The target is an RNA-binding S4 domain-containing protein from Eubacteriales, possibly a single domain of it: MKQQISIDTPFIRLCDLLKYSGAAETGGQAKLVIQSGEVLVNGEVCTMRGKKLYHGDVAAYGGAEYEVCAPSSGSPAPEDPDTAAQPNTPHAGT

The starting binder is an antibody Fv with heavy and light variable domains: VH: QVQLVESGPGLVQPSQSLSITCTVSGFSLTRNAVHWVRQSPGKGLEWLGVIFVNGKTEYNAAFISRLSITKDNSKSQVFFKMNSLQPNDTAVYYCDRMDGLKYALDYWGQGTLVTVSA VL: DVLMTQSPLSLPVSLGDQASISCRSSQTLSDKYGNNYLEWYLQKPGQSPKLLIYKVSERDYGVPDRFSGSGSGTDFTLKISRVEAEDLGVYYCFQSLHNPATFGGGTKLEIK

Here is the predicted structure of the unmutated complex.
Amino acid sequence: MKQQISIDTPFIRLCDLLKYSGAAETGGQAKLVIQSGEVLVNGEVCTMRGKKLYHGDVAAYGGAEYEVCAPSSGSPAPEDPDTAAQPNTPHAGT
Amino acid sequence: QVQLVESGPGLVQPSQSLSITCTVSGFSLTRNAVHWVRQSPGKGLEWLGVIFVNGKTEYNAAFISRLSITKDNSKSQVFFKMNSLQPNDTAVYYCDRMDGLKYALDYWGQGTLVTVSA
Amino acid sequence: DVLMTQSPLSLPVSLGDQASISCRSSQTLSDKYGNNYLEWYLQKPGQSPKLLIYKVSERDYGVPDRFSGSGSGTDFTLKISRVEAEDLGVYYCFQSLHNPATFGGGTKLEIK
Repeated sequence: MKQQISIDTPFIRLCDLLKYSGAAETGGQAKLVIQSGEVLVNGEVCTMRGKKLYHGDVAAYGGAEYEVCAPSSGSPAPEDPDTAAQPNTPHAGT
Repeated sequence: QVQLVESGPGLVQPSQSLSITCTVSGFSLTRNAVHWVRQSPGKGLEWLGVIFVNGKTEYNAAFISRLSITKDNSKSQVFFKMNSLQPNDTAVYYCDRMDGLKYALDYWGQGTLVTVSA
Repeated sequence: DVLMTQSPLSLPVSLGDQASISCRSSQTLSDKYGNNYLEWYLQKPGQSPKLLIYKVSERDYGVPDRFSGSGSGTDFTLKISRVEAEDLGVYYCFQSLHNPATFGGGTKLEIK
């Protein structure tokens, strides 16, 4: 069963997705469960807490799946990683 | 050693509410979802709902109007409440651990029999 | 709802026989990555169900290798290569990919 997680940016890092979804209460818990191999990304174990997840990517932990729902950019997904949210960048907030 | 234990009332009068406490040990409710399943002669095994690690729930649509699942992570307890019981709700009720890598109910409680008088 | 249809409903065997149990789903049990999710549980008399097989073919810890699962999409099979007395009971297939999660009606494995 899948929970859809809406984000305002093109991507979210795996550790942040776990915190944002409430699947992990703290960053330390997120790090622990990722590095111990308890988290899947798109069906495969992922131990990279900084793994970028884009629209349609799915993280799985604790018997639930968390699907990233990102705003449409109107163009092909950029290869340029967004390492920090820009404070003045407009977001599709719906 | 993972264990789940259901504690319920046994006998319930028609139209009353059912409350069952699932006490877990050997794992944390912050790491595993807990599912609820019942078993009756007339309908076999029926999935009722789930509470996820983040506290969100999903319910079988047939029960959603009268079912509430909550938990207290610090007490290692999951709470099952179902309203408006009728005789056909007579069943053994189980709480089950969902393993996050297997995606399977790898541990079941012993179950608690709930009888709704006719 | 996804209907899970098991056959046969009752399977009488002699000890040492091979047994085969079918489960069919009314919808695909494949996710968008091609992974299939179907589980098998055994319930012995007076006990709770216990997990045998997950993800179609993976044996749970401690399950003997005489149990094997196969299938994909909507058609799944559990095989027991040499039935032992401890294998007797009711077998259930289960899916939780779709809400509501649903069980098969059960197959009773019993001695002739």

The site combines target strands (including K2, Q3, V58, A60 and A64 to E67), loops (including M1, G22, E38, N42, G62 and G63) and a few helical residues. The heavy chain supplies most of the starting contacts. Numbering is sequential along each chain, rather than by an antibody scheme.

All structures and binding effects are computed with a model, not measured. Each trial mutates the template, the best design so far, and is compared with it.

## Trial 1: heavy N54R and Y103I

Heavy N54, in CDR-H2, hydrogen-bonds to target Q3 and the S21 backbone and packs on G22. Heavy Y103, in CDR-H3, packs on target A60 and G63 and hydrogen-bonds to the A64 backbone. The pair N54R and Y103I greatly underperforms in silico, and no reliable complex emerges. Arginine may be too long for its site, and isoleucine lacks a flat aromatic face.

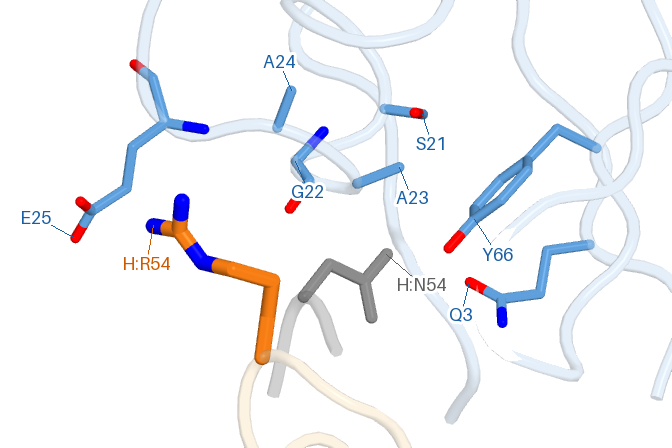
Heavy N54R near target Q3, S21 and G22, with the old side chain gray, the new one orange and target residues blue. Dashes in these pictures mark polar contacts in a single prediction; only those that persist from model to model count as bonds in the text.

## Trial 2: heavy N54S and E58Y

N54S shortens the side chain facing target Q3, while E58Y replaces a CDR-H2 glutamate lying against target M1. Together they are predicted to destabilize the complex severely. The binding mode is uncertain, but serine may fall short of asparagine's partners, or tyrosine may crowd M1.

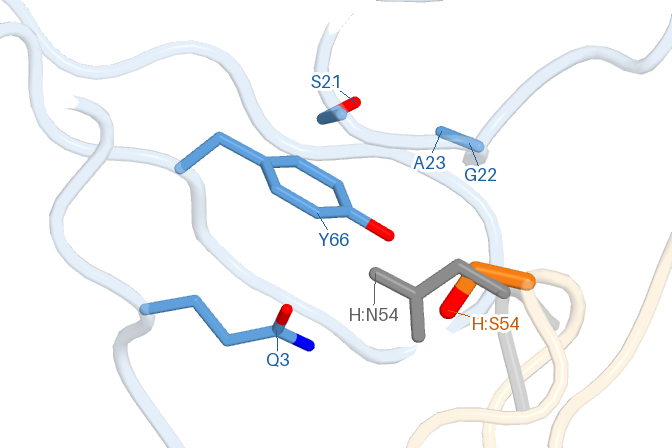
Heavy N54S beside target Q3, S21 and G22.

## Trial 3: heavy Y103S and light A101G

Heavy Y103S removes the ring over target A60 and G63, and light A101G trims a CDR-L3 residue that grazes target M1. This design is far inferior by the score and cannot be placed confidently. Losing the ring's broad packing surface is a plausible cause, though glycine could also loosen CDR-L3.

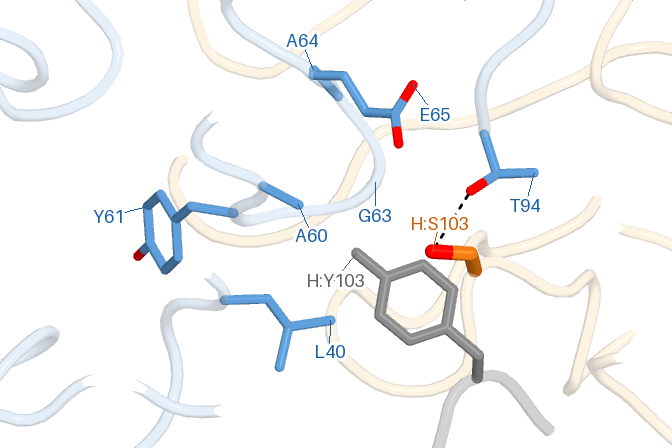
Heavy Y103S with target A60, G63 and A64.

## Trial 4: heavy T30N and R31N

In CDR-H1, T30 hydrogen-bonds to target Q29 and R31 forms a salt bridge with target E38. Changing both to asparagine is expected to hurt. No dependable pose results, and the missing positive charge opposite E38 may be responsible.

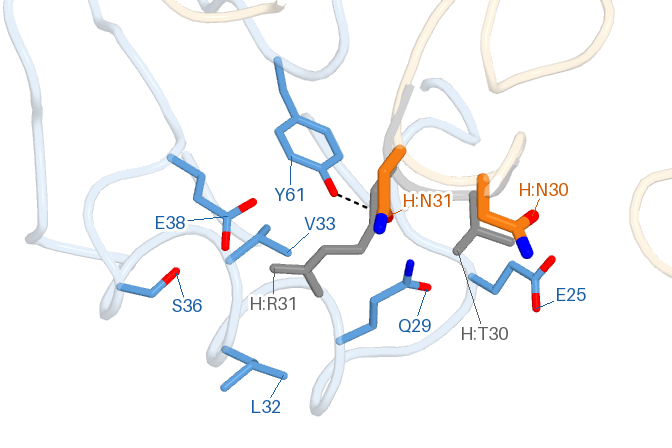
Heavy T30N and R31N near target Q29 and E38.

## Trial 5: heavy Y103W and light K32R

Heavy Y103W enlarges the ring over target G63. Light K32R alters a CDR-L1 lysine that pairs with target E67, hydrogen-bonds to the G56 backbone and sits near the like-charged K2. The variant outperforms the template in silico and replaces it.

W103 packs on target G63, A64 and E65, without the former A60 contact or A64 hydrogen bond. R32 keeps the salt bridge and stays near K2 but loses the G56 bond, and heavy L101 leaves target L40. The wider indole may suit this stretch of small residues, although neither mutation is tested alone.

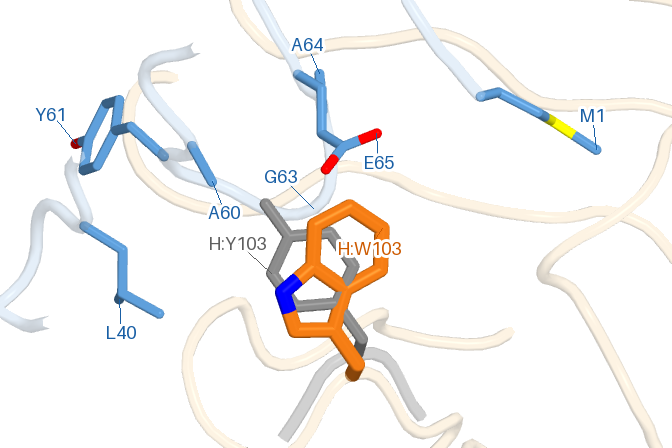
Heavy Y103W against target G63, A64 and E65.

## Trial 6: heavy N54F and light Y33A

Heavy N54F puts a nonpolar ring in place of the amide bonded to target Q3 and S21. Light Y33A truncates a CDR-L1 tyrosine that packs on and hydrogen-bonds to target N42. The combination is predicted to be strongly deleterious, leaving the pose unresolved. Neither new side chain can hydrogen-bond, and alanine probably leaves N42 uncovered.

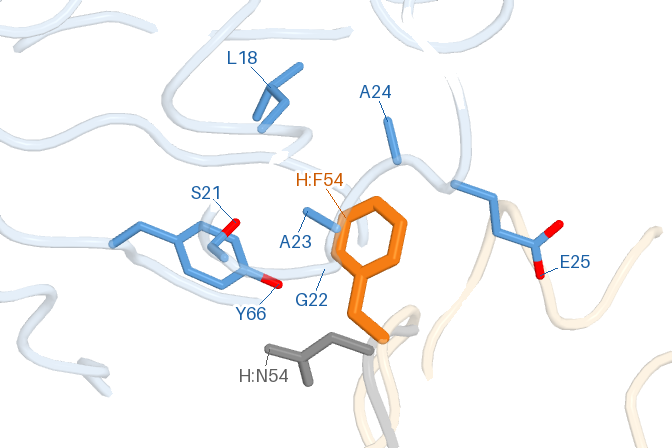
Heavy N54F laid onto the earlier design's pose, near target S21, G22 and Y66.

## Trial 7: heavy K56Y and light R32L

Heavy K56, in CDR-H2, rests against target Q3, and light R32 pairs with target E67. With K56Y and R32L, the design is inferior by the score. Y56 still packs on Q3, but L32 has no persistent contact, and heavy T30 and V53 lose the contacts they make with target Y61 in the template. The lost salt bridge is the simplest explanation.

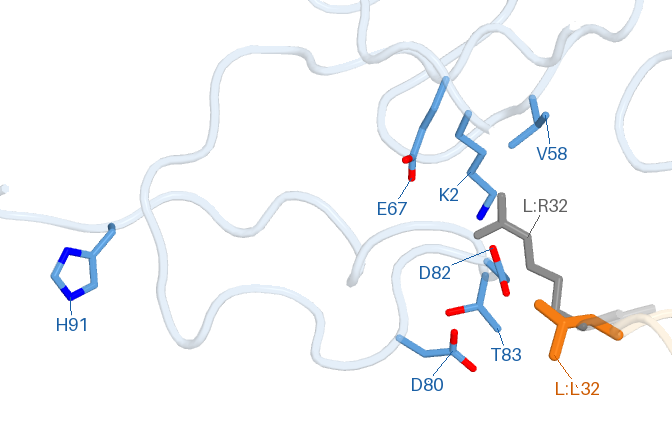
Light R32L with target K2, V58 and E67.

## Trial 8: heavy F52W and light Y33N

Heavy F52W enlarges a CDR-H2 ring packed on target M1, G63 and A64, while light Y33N removes the ring on target N42. These mutations are expected to hurt considerably. The model settles on no clear arrangement. Tryptophan may overfill its space, and asparagine offers little packing surface.

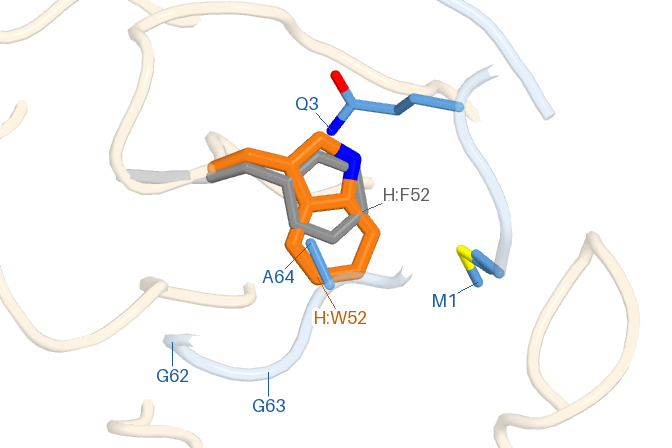
Heavy F52W among target M1, G63 and A64.

## Trial 9: heavy R31H and N32Y

R31H replaces the salt-bridge partner of target E38, and N32Y enlarges a CDR-H1 neighbor that just brushes target G62. The pair underperforms by a wide margin in silico, with no trustworthy pose. Histidine is short and mostly uncharged, so it probably substitutes poorly for arginine, and tyrosine may crowd the target loop.

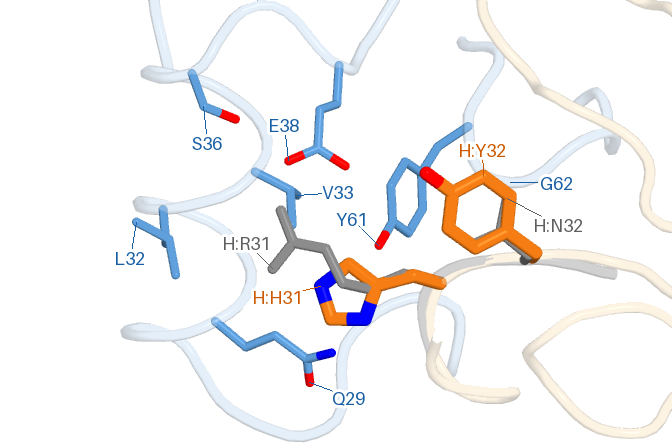
Heavy R31H and N32Y near target E38, Y61 and G62.

## Trial 10: heavy R31Y and A33N

R31Y removes the charge facing target E38. A33N alters a CDR-H1 residue whose backbone hydrogen-bonds to that of target G62. A large destabilization is predicted, and the placement is unreliable. Besides the missing salt bridge, added bulk at position 33 could push the two backbones apart.

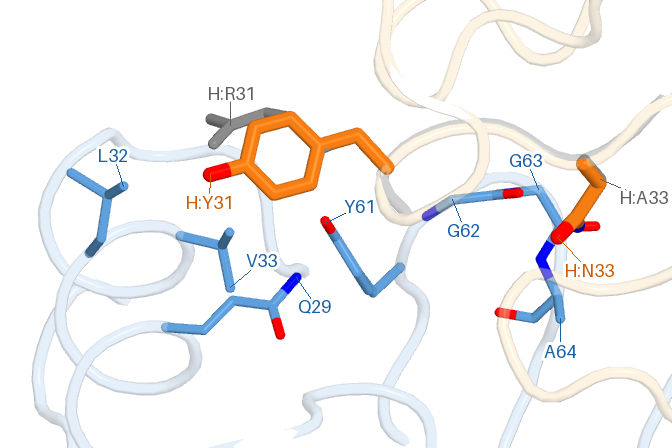
Heavy R31Y and A33N laid onto the earlier design's pose, near target V33, Y61 and G62.

## Trial 11: light Y33F and E58N

Y33F removes the hydroxyl from the tyrosine contacting target N42, and E58N changes a CDR-L2 residue with no lasting target contact. The result is superior by the score and becomes the template.

F33 gives up the hydrogen bond but packs on both N42 and V58, while N58 remains unengaged. Heavy L101 regains target L40, and light D31 moves near the like-charged target E65. Packing thus seems to matter more than hydrogen bonding at position 33, though removing the charge at 58 may contribute.

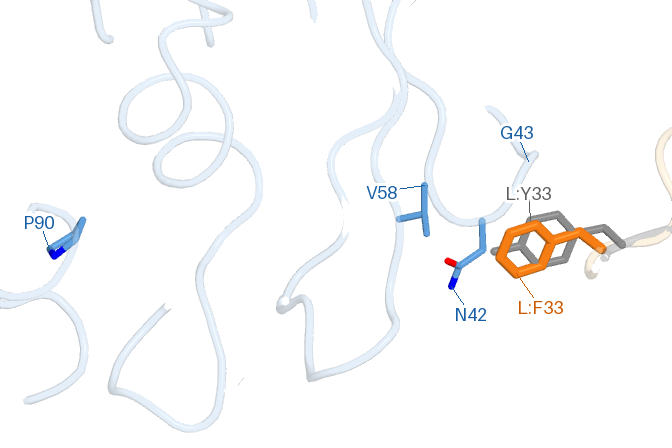
Light Y33F against target N42 and V58.

## Trial 12: heavy R31H and N54Y

R31H again replaces the arginine paired with target E38, now alongside N54Y at the position bonded to target Q3 and S21. The design is predicted to be highly deleterious. H31 only skims V33, E38, Y61 and G62. Y54 hydrogen-bonds to Q3 and packs on Q3, G22 and Y66, but loses S21. The extra packing apparently cannot offset the lost polar interactions.

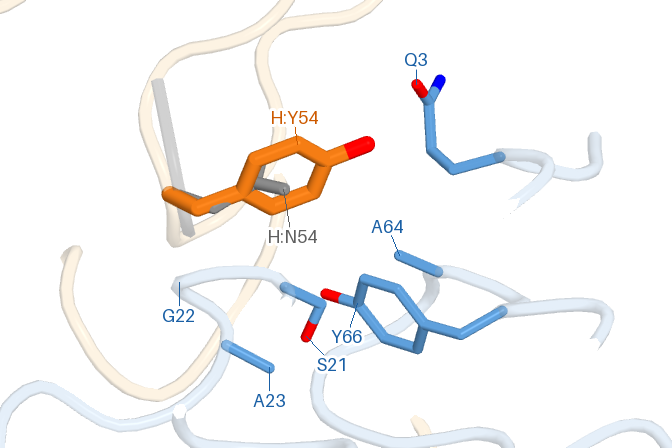
Heavy N54Y with target Q3, G22 and Y66.

## Trial 13: heavy F52Y and N54E

F52Y adds a hydroxyl to the ring on target M1, G63 and A64, and N54E introduces an acid opposite target Q3 and S21. Their joint effect is predicted to be neutral, so the template stays.

Y52 keeps G63 and A64 but loses M1. E54 hydrogen-bonds to Q3 and Y66 and packs on G22 and Y66, and light D31 no longer sits near target E65. The Y66 bond may compensate for the one lost to S21, suggesting that asparagine is not essential.

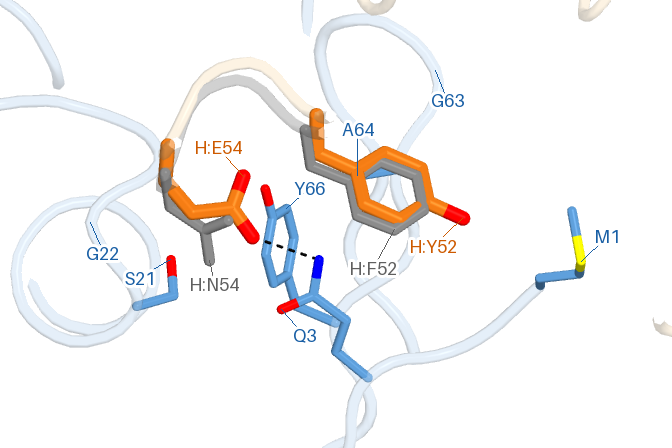
Heavy F52Y and N54E near target M1, Q3, A64 and Y66.

## Trial 14: heavy G100D and light F33Y

Heavy G100, in CDR-H3, lightly contacts target G62 and G63, and light F33 packs on target N42 and V58. G100D with F33Y is far inferior by the score and yields no convincing pose. Earlier templates tolerate tyrosine at 33, so suspicion falls on aspartate, which may crowd the target's glycines or strain CDR-H3.

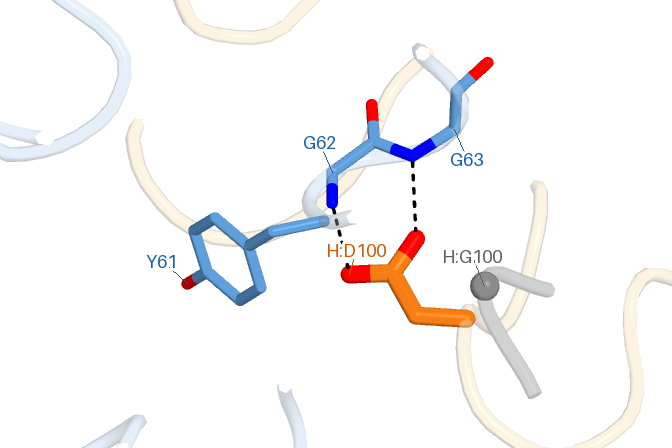
Heavy G100D beside target Y61, G62 and G63.

## Trial 15: light Y37K and V56A

Y37K in CDR-L1 and V56A in CDR-L2 change two residues that make no consistent contact with the target. They are predicted to stabilize the complex, and both are kept.

K37 forms a salt bridge with target E65, and light F33 extends its packing to target G43. A56 still has no steady partner. The new charge pair is the likely benefit, perhaps also offsetting repulsion between light D31 and E65, although it is not isolated from V56A.

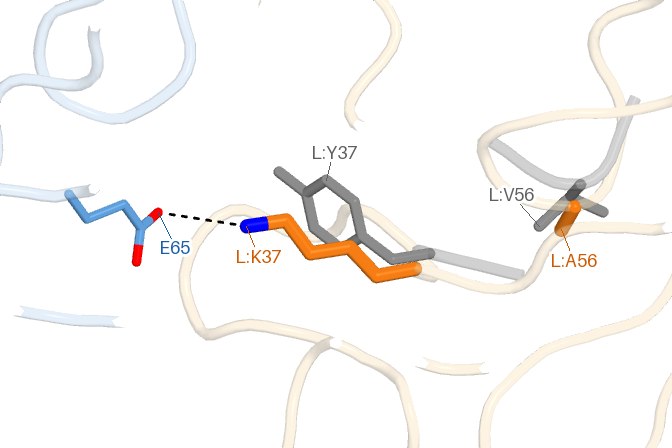
Light Y37K and V56A, shown with target E65.

## Final design and target preferences

The best design comes from trial 15 and far outperforms the start in silico, with a confidently modelled interface. It carries heavy Y103W and light K32R, Y33F, Y37K, V56A and E58N.

Its sequence is: VH: QVQLVESGPGLVQPSQSLSITCTVSGFSLTRNAVHWVRQSPGKGLEWLGVIFVNGKTEYNAAFISRLSITKDNSKSQVFFKMNSLQPNDTAVYYCDRMDGLKWALDYWGQGTLVTVSA VL: DVLMTQSPLSLPVSLGDQASISCRSSQTLSDRFGNNKLEWYLQKPGQSPKLLIYKASNRDYGVPDRFSGSGSGTDFTLKISRVEAEDLGVYYCFQSLHNPATFGGGTKLEIK

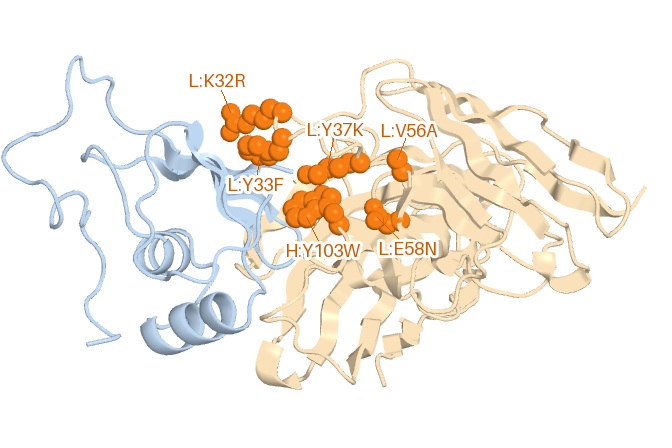
The whole final complex, with the target pale blue, the binder pale orange and side chains that differ from the start as orange spheres.

With the caveat that every mutation is tested in a pair, the predictions favor positive side chains opposite the target's glutamates: heavy R31 for E38, light R32 for E67 and light K37 for E65. They also favor aromatic packing, with heavy W103 over target G63 to E65, heavy F52 on M1, G63 and A64, and light F33 on N42, G43 and V58. Heavy 54 appears to suit a mid-sized hydrogen-bonding residue facing target Q3, either asparagine or, alongside heavy Y52, glutamate.

The predictions argue against removing the charge at heavy 31 or light 32, dropping the rings at heavy 103 or light 33, and placing serine, arginine or an aromatic at heavy 54. They also disfavor tryptophan at heavy 52 and added bulk at heavy 32, 33 or 100, where the binder approaches target G62 and G63.